Q: Which surface of the target does the binder cover?

A: The target is an ABM domain-containing protein from Actinomycetes. The binder, a nanobody, covers a helical stretch and the neighbouring strands, where hydrophobic side chains lie among arginines. Every structure and binding label here comes from interface predictions, not measurements.

Q: The target sequence is: MDSHVLVIADVSCSPENAGEFGQVLHEFAAACRAEPGCLSYEVFRSEESPERYVSIERYADAAAFAAHRESGHFREIGLARLMPLTTARDVQMYDPPREVPPAGR

The starting nanobody is: EVQLVESGGGQVETGGSLRLSCQASGSTDGIYATAWFRQRPGKEREFVATIEKSSGVTTYGSSVKGRFTISRDNAKSTVYLQMNSLKPEDTAVYYCYAELIFSDSWGQGTQVTVSS

Folding the sequences together gives this model.
Amino acid sequence: MDSHVLVIADVSCSPENAGEFGQVLHEFAAACRAEPGCLSYEVFRSEESPERYVSIERYADAAAFAAHRESGHFREIGLARLMPLTTARDVQMYDPPREVPPAGR
Amino acid sequence: EVQLVESGGGQVETGGSLRLSCQASGSTDGIYATAWFRQRPGKEREFVATIEKSSGVTTYGSSVKGRFTISRDNAKSTVYLQMNSLKPEDTAVYYCYAELIFSDSWGQGTQVTVSS
């Protein structure tokens, strides 16, 4: 059974902080990818709103995501360094996505 | 599901103090961290302070460090923001924000007005 967890984090910063936010976010993502339960961590920057970043994250299961939230880098980078640069934040967790079958199948 | 309700806002003179409360209800065991943000008139929302639920470690925005204190009462599922030495620039709607296992949650905000 595939039980992985999909996380989509939609995070914005002020325009004057966008360069710093992006640099710290890449450092955070690298630490997250080193977690045993992190299957992937991909960072995207909005072309239309350069102060807005989206991460698409996959964790082995809910326990793996809990371990992510309890990690040293989550506290030291996420809470201590990224949160102070943040103006808006929306983090959602999903079950694994299902492919929609082609029409007529 | 977590609901956040802010209270304690109001009008105060420069130099005064206010204490804001953020009461969480619902599935509050899933909260890992709680933060305060604010939106000053005509400005983007900005970070004020955060506190980790388990460790109690705090972080502050540079404009409020030394004047504001974030604290928690885990038994009451409540986070507080003690605001001292208030300035007209602190006039804003203050929002509570909680980081959860499956999502995040925002309160509806409470108005703080600091008069000169």

Numbering runs sequentially along each chain, with no antibody scheme. What does the first round's edit, Asp104 to Glu in CDR3, do?

A: Asp104 hydrogen-bonds to the backbone of the target's Val91 and rests against its like-charged Asp90. The ranking holds steady. Glu keeps the hydrogen bond and packs on Val91, but the extra length leaves the likely repulsion in place.

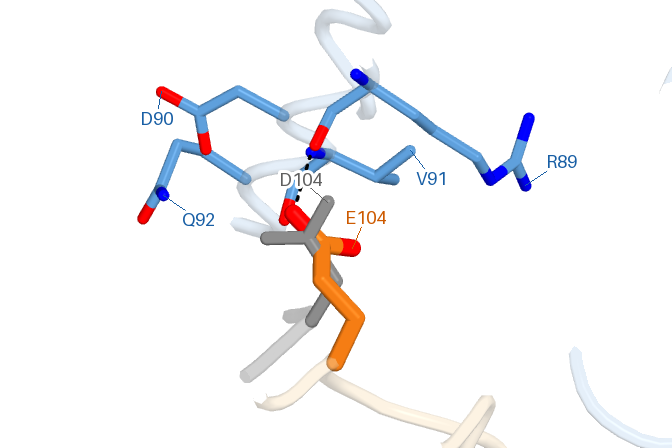
Asp104 to Glu near the target's Asp90 and Val91, with the old side chain gray, the new one orange and target residues blue. Each close-up shows one of several predicted models, with close polar atoms joined by dashes; the text follows the consensus of the predictions, so the two can differ.

Q: What about Thr59 to Asn in CDR2, with Tyr97 to His in CDR3?

A: Thr59 grazes the target's Leu79, Ala80 and Pro84, while Tyr97 packs on Met83 and Arg89 and hydrogen-bonds to the latter. Predicted affinity is about the same. Both new residues make only glancing contact, but the binder's Glu99 and Asp104 gain packing on Arg89, perhaps compensating.

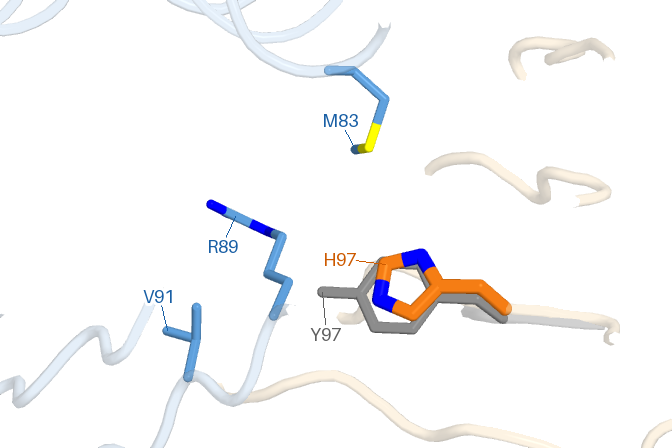
Tyr97 to His beside the target's Met83, Arg89 and Val91.

Q: And Val57 to Ala in CDR2?

A: Val57 has no lasting contact with the target. The design ranks level with the start. Ala makes none either, so there is probably little to gain or lose.

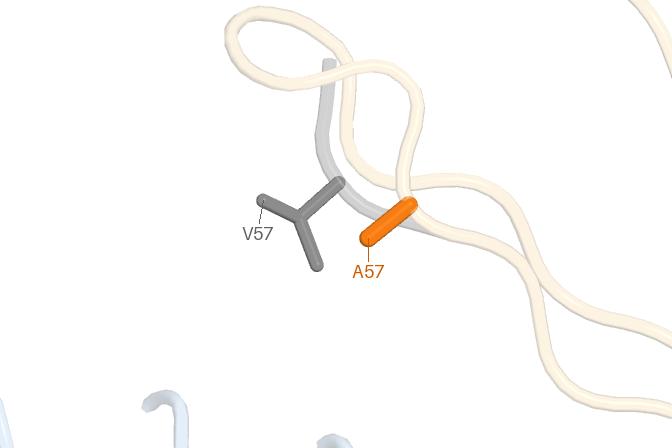
Val57 to Ala, with no target residue close enough to draw.

Q: What happens with Glu99 to Tyr in CDR3?

A: Glu99 forms salt bridges with the target's Arg69 and Arg89 and packs on Arg69 and Phe74. The modelled interaction is essentially unchanged. Tyr lies against Phe74, Leu79, Met83 and Arg89, apparently trading charge pairing for packing of similar worth.

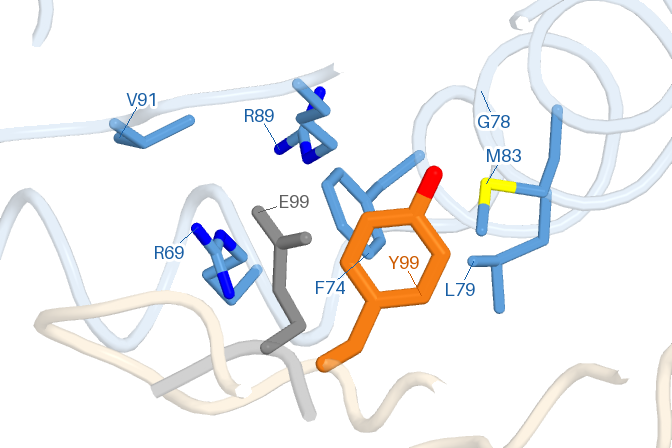
Glu99 to Tyr among the target's Arg69, Phe74, Leu79, Met83 and Arg89.

Q: And Phe102 to Glu, also in CDR3?

A: Phe102 rests on the target's Met93. The ranking barely moves. Glu reaches Met93 too, suggesting that this contact does not need a ring.

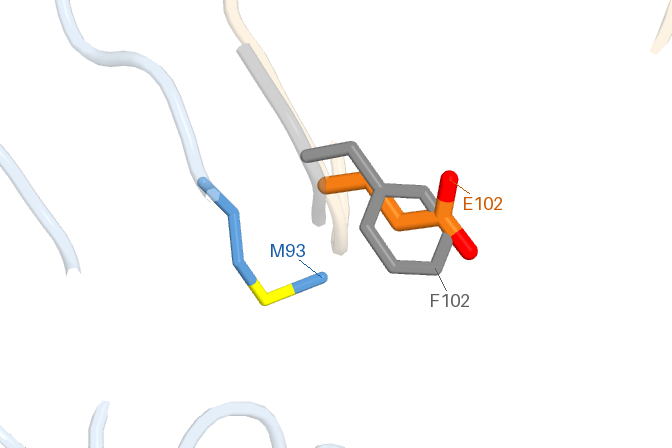
Phe102 to Glu beside the target's Met93.

Q: How does Glu52 to Gln in CDR2 fare with Tyr97 to Gln?

A: Glu52 lies against the target's Arg75 and Leu79, and Tyr97 against Met83 and Arg89. This design ranks far lower. No reliable binding arrangement emerges, so there are no contacts to interpret. Losing both a negative charge near Arg75 and an aromatic ring may be too much, but the edits cannot be separated.

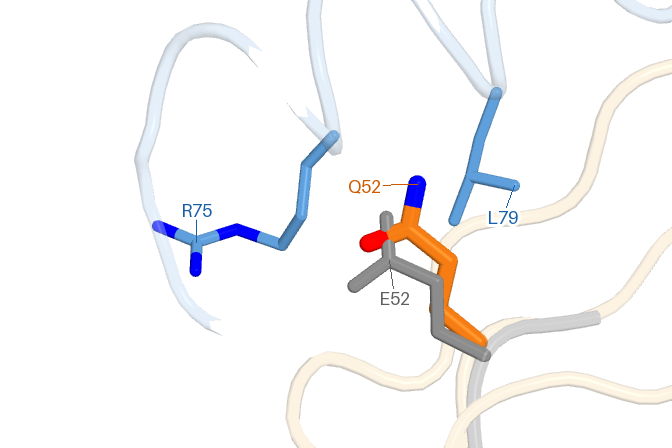
Glu52 to Gln, with the target's Arg75 and Leu79.

Q: What about Tyr97 to Asp alone?

A: Tyr97 supplies packing on the target's Met83 and Arg89, plus its hydrogen bond. Predicted affinity decreases. Asp forms a salt bridge with Arg89 but gives up the packing, while the binder's Glu99 loses Arg69 and Phe102 leaves Met93. The new charge pair seems a poor exchange for those contacts.

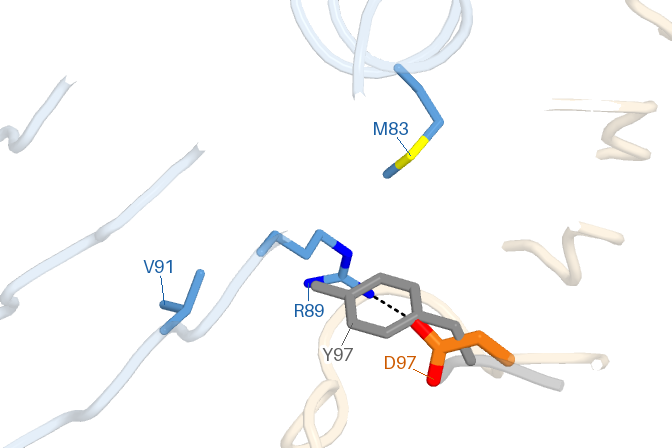
Tyr97 to Asp near the target's Met83 and Arg89.

Q: And Glu99 to Leu?

A: Glu99 bridges the target's Arg69 and Arg89 and touches Phe74. The modelled interaction gets much stronger, making this the best design so far. Leu packs on Phe74, and the binder's Asp104 takes over both salt bridges, escaping the target's Asp90. A likely reading is that the hydrophobic patch gets a suitable partner while the arginines keep an acid. The bulkier Tyr brought no such rearrangement.

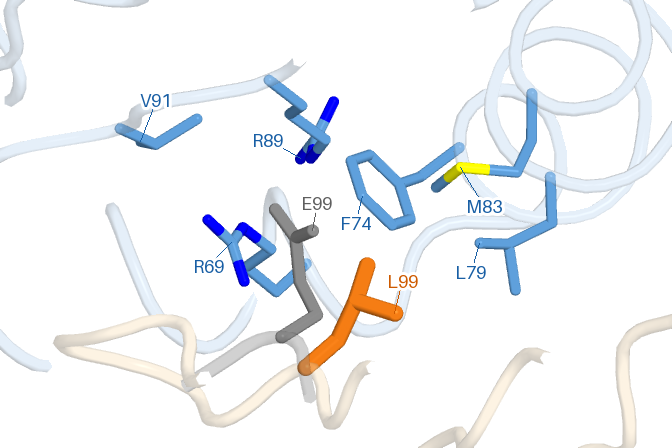
Glu99 to Leu among the target's Arg69, Phe74, Met83 and Arg89.

Q: With Leu99 carried forward, what do Tyr97 to Gln and Leu100 to Ser do?

A: Tyr97 engages the target's Met83 and Arg89, and the backbone of Leu100, in CDR3, hydrogen-bonds to Arg69. The pair ranks lower than the best design so far. Ser keeps that bond, but Gln retains only packing on Arg89, and the binder's Phe102 loses a contact with Ala62. Despite gains elsewhere, the missing tyrosine contacts are a plausible cost, though Ser may contribute.

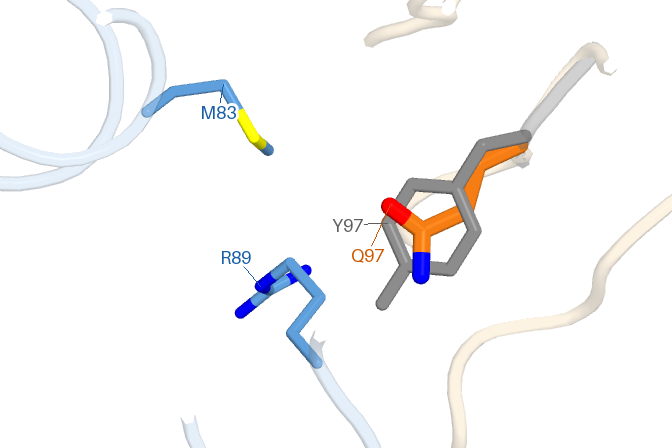
Tyr97 to Gln beside the target's Met83 and Arg89.

Q: What about Ile101 to Thr with Asp104 to Ser, both in CDR3?

A: Ile101 packs on the target's Ala66, and Asp104 now pairs with Arg69 and Arg89. The modelled interaction weakens. Thr still meets Ala66, whereas Ser only brushes Arg89 and Val91. The lost salt bridges are the likelier cause, although neither edit is tested alone.

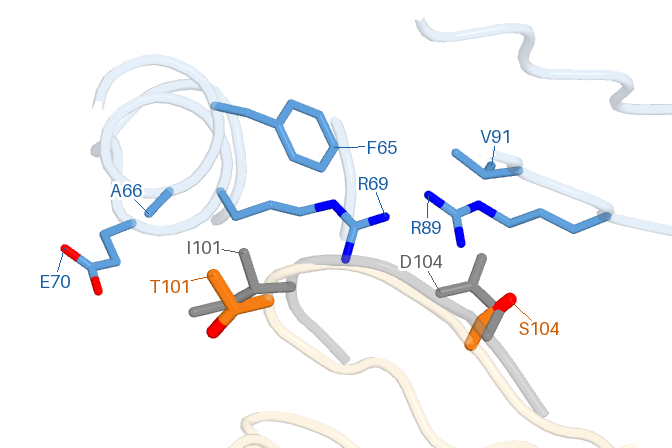
Ile101 to Thr and Asp104 to Ser near the target's Ala66, Arg69, Arg89 and Val91.

Q: And Glu52 to Trp?

A: Glu52 packs on the target's Arg75 and Leu79. Predicted affinity decreases sharply. Trp touches the same residues, so the contacts alone do not explain the drop. Both this and the earlier Gln design remove a negative charge beside Arg75, which may matter, and Trp may also be too bulky.

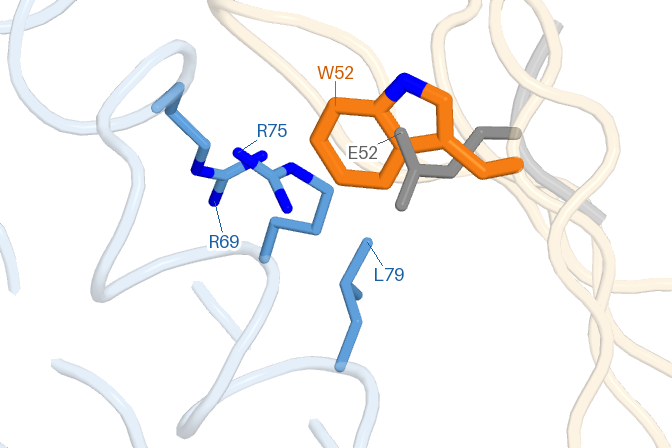
Glu52 to Trp against the target's Arg75 and Leu79.

Q: What does Tyr32 to Phe in CDR1 do?

A: Tyr32 leans on the target's Arg69. The edit ranks higher and joins Leu99 in the best design so far. Phe keeps Arg69 and reaches Phe74, while the binder's Phe37 gains Thr86 and Ile101 gains Glu70. Dropping the hydroxyl probably lets the side chain settle against this partly hydrophobic surface.

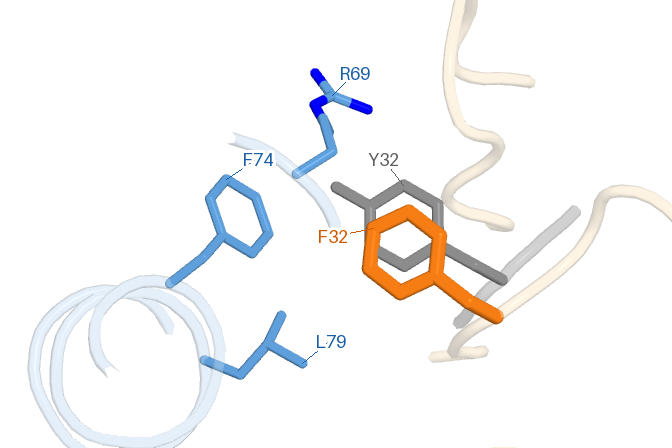
Tyr32 to Phe near the target's Arg69, Phe74 and Leu79.

Q: And Ile101 to Leu on that design?

A: Ile101 now touches the target's Ala66 and Glu70. The modelled interaction gets weaker. Leu holds Glu70 but loses Ala66, and a new contact between the binder's Phe102 and Met93 does not make up for it. Branching close to the backbone, as in Ile and Thr, may help reach Ala66.

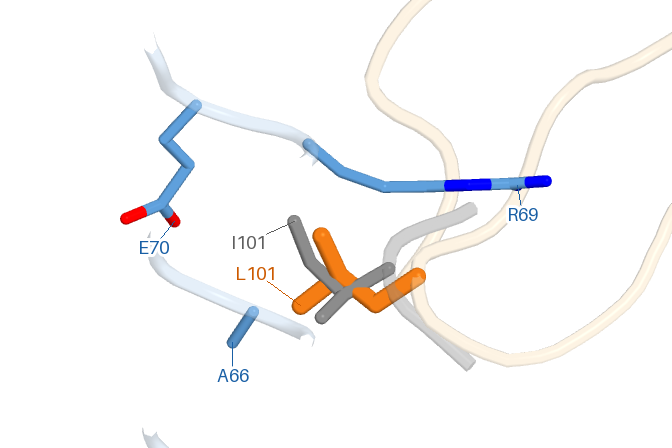
Ile101 to Leu beside the target's Ala66 and Glu70.

Q: How about Phe32 to Leu with Leu100 to Arg?

A: Phe32 packs on the target's Arg69 and Phe74, and Leu100 binds Arg69 through its backbone. Predicted affinity increases, and both edits enter the best design so far. Leu32 touches only Arg69, and Arg100 keeps the backbone bond. The binder's Leu99 gains Arg69 but loses Met83, and Ile101 loses Glu70. These shifts do not clearly explain the gain, and neither edit can take the credit alone.

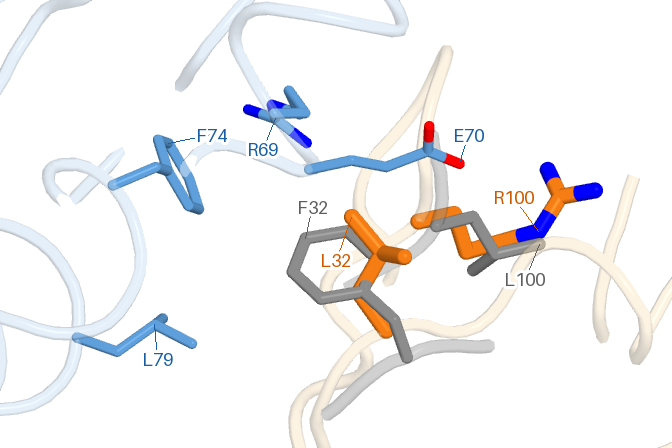
Phe32 to Leu and Leu100 to Arg near the target's Arg69, Glu70 and Phe74.

Q: What about Lys53 to Met in CDR2?

A: Lys53 does not consistently touch the target. There is no real change in rank. Met also stays clear, so the charge here seems to matter little.

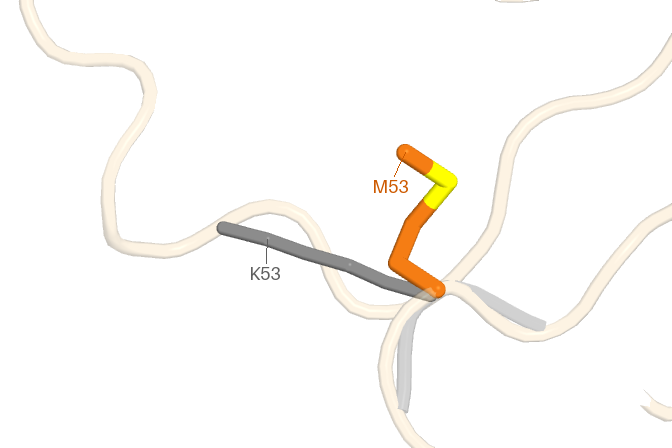
Lys53 to Met, with no target residue near enough to show.

Q: And Ser54 to Arg in CDR2, with Phe102 to Val?

A: Ser54 has no steady partner, while Phe102 now packs on the target's Ala62, Phe65 and Ala66. The design ranks lower. Arg finds no partner, Val only skims Phe65 and Met93, and the binder's Glu52 loses Arg75. Val is probably too small to cover the helix patch that Phe has moved onto since the Glu round, though Arg54 could also be disturbing CDR2.

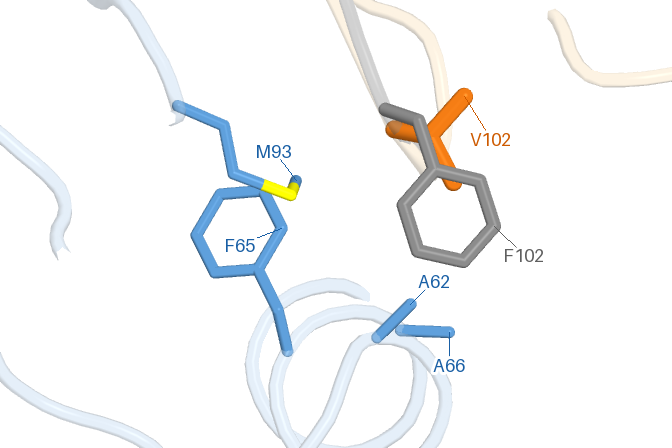
Phe102 to Val near the target's Ala62, Phe65, Ala66 and Met93.

Q: What do Leu32 to Gly and Leu99 to Ile do?

A: Both leucines pack on the target's Arg69, and Leu99 also meets Phe74. Predicted affinity decreases. Gly makes no stable contact, Ile packs on Phe74 and Met83, and the binder's Phe102 slips from Phe65 toward Met93. Losing the packing around Arg69 is a plausible reason, and both edits share in that loss.

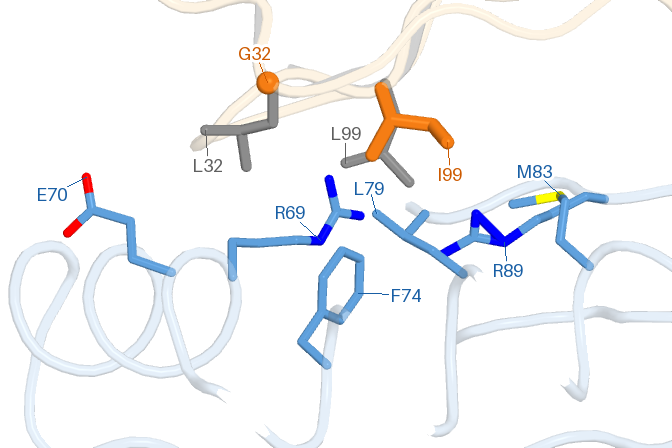
Leu32 to Gly and Leu99 to Ile near the target's Arg69, Phe74 and Met83.

Q: And Ala33 to Asn in CDR1?

A: Ala33 sits against the target's Leu79. The modelled interaction weakens. The nanobody shifts position, leaving Asn in faint contact with Arg69 and Arg75. New contacts form elsewhere, but the binder's Phe47 loses Met83 and Pro84, and Glu52 loses Leu79. A larger, polar side chain probably cannot fit where Ala does.

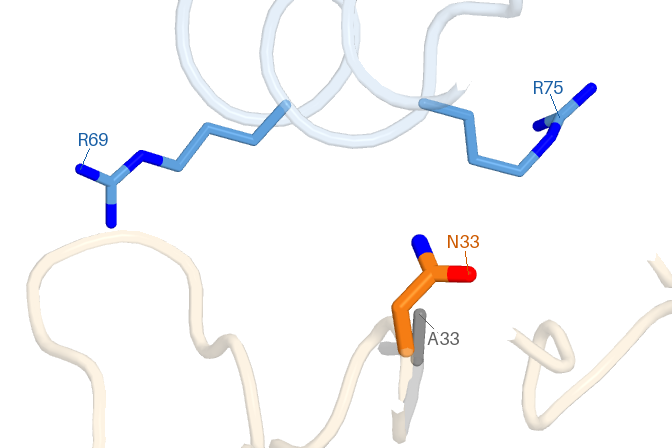
Ala33 to Asn near the target's Arg69 and Arg75, with the old binder laid onto the new pose.

Q: Which design is best overall?

A: The one carrying Tyr32 to Leu, Glu99 to Leu and Leu100 to Arg. It ranks far higher than the start, and its interface is predicted with confidence.

Its sequence is: EVQLVESGGGQVETGGSLRLSCQASGSTDGILATAWFRQRPGKEREFVATIEKSSGVTTYGSSVKGRFTISRDNAKSTVYLQMNSLKPEDTAVYYCYALRIFSDSWGQGTQVTVSS

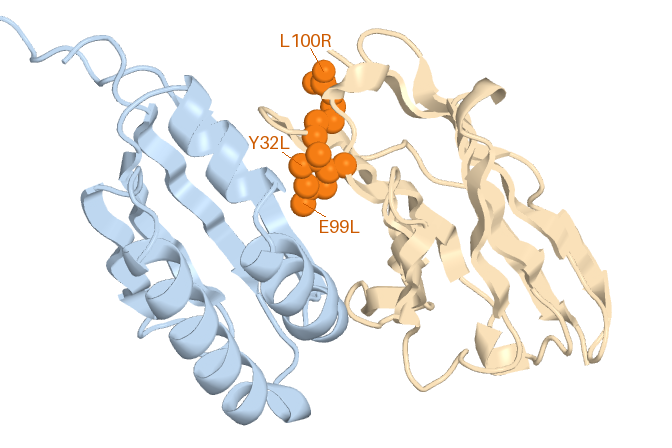
The final complex, with the target pale blue, the binder pale orange and side chains that differ from the start as orange spheres.

Q: What does this target want from a binder?

A: The predictions favor hydrophobic packing with a well-placed acid. Binder position 99 suits Leu against the target's Phe74 and Arg69, with Asp104 pairing with Arg69 and Arg89. Position 32 favors a hydrophobic side chain on Arg69, while position 100 holds that arginine through its backbone and carries Arg in the best design.

The models also favor keeping Tyr97 at the target's Arg89, Glu52 by Arg75, a small Ala33 against Leu79, and Ile101 and Phe102 on the helix around Ala66. In the binder's framework, which is never edited, Phe37 and Phe47 cover Met83, and Trp106 hydrogen-bonds to the backbone of Arg89.

They argue against Trp at binder position 52, Asn at 33, Asp at 97 and Leu at 101. Less certainly, because the evidence comes from paired edits, they also disfavor removing the acid at 104 or cutting back to Gly at 32 or Val at 102. The edits at 53 and 57, which lack steady target contact, bring no predicted benefit.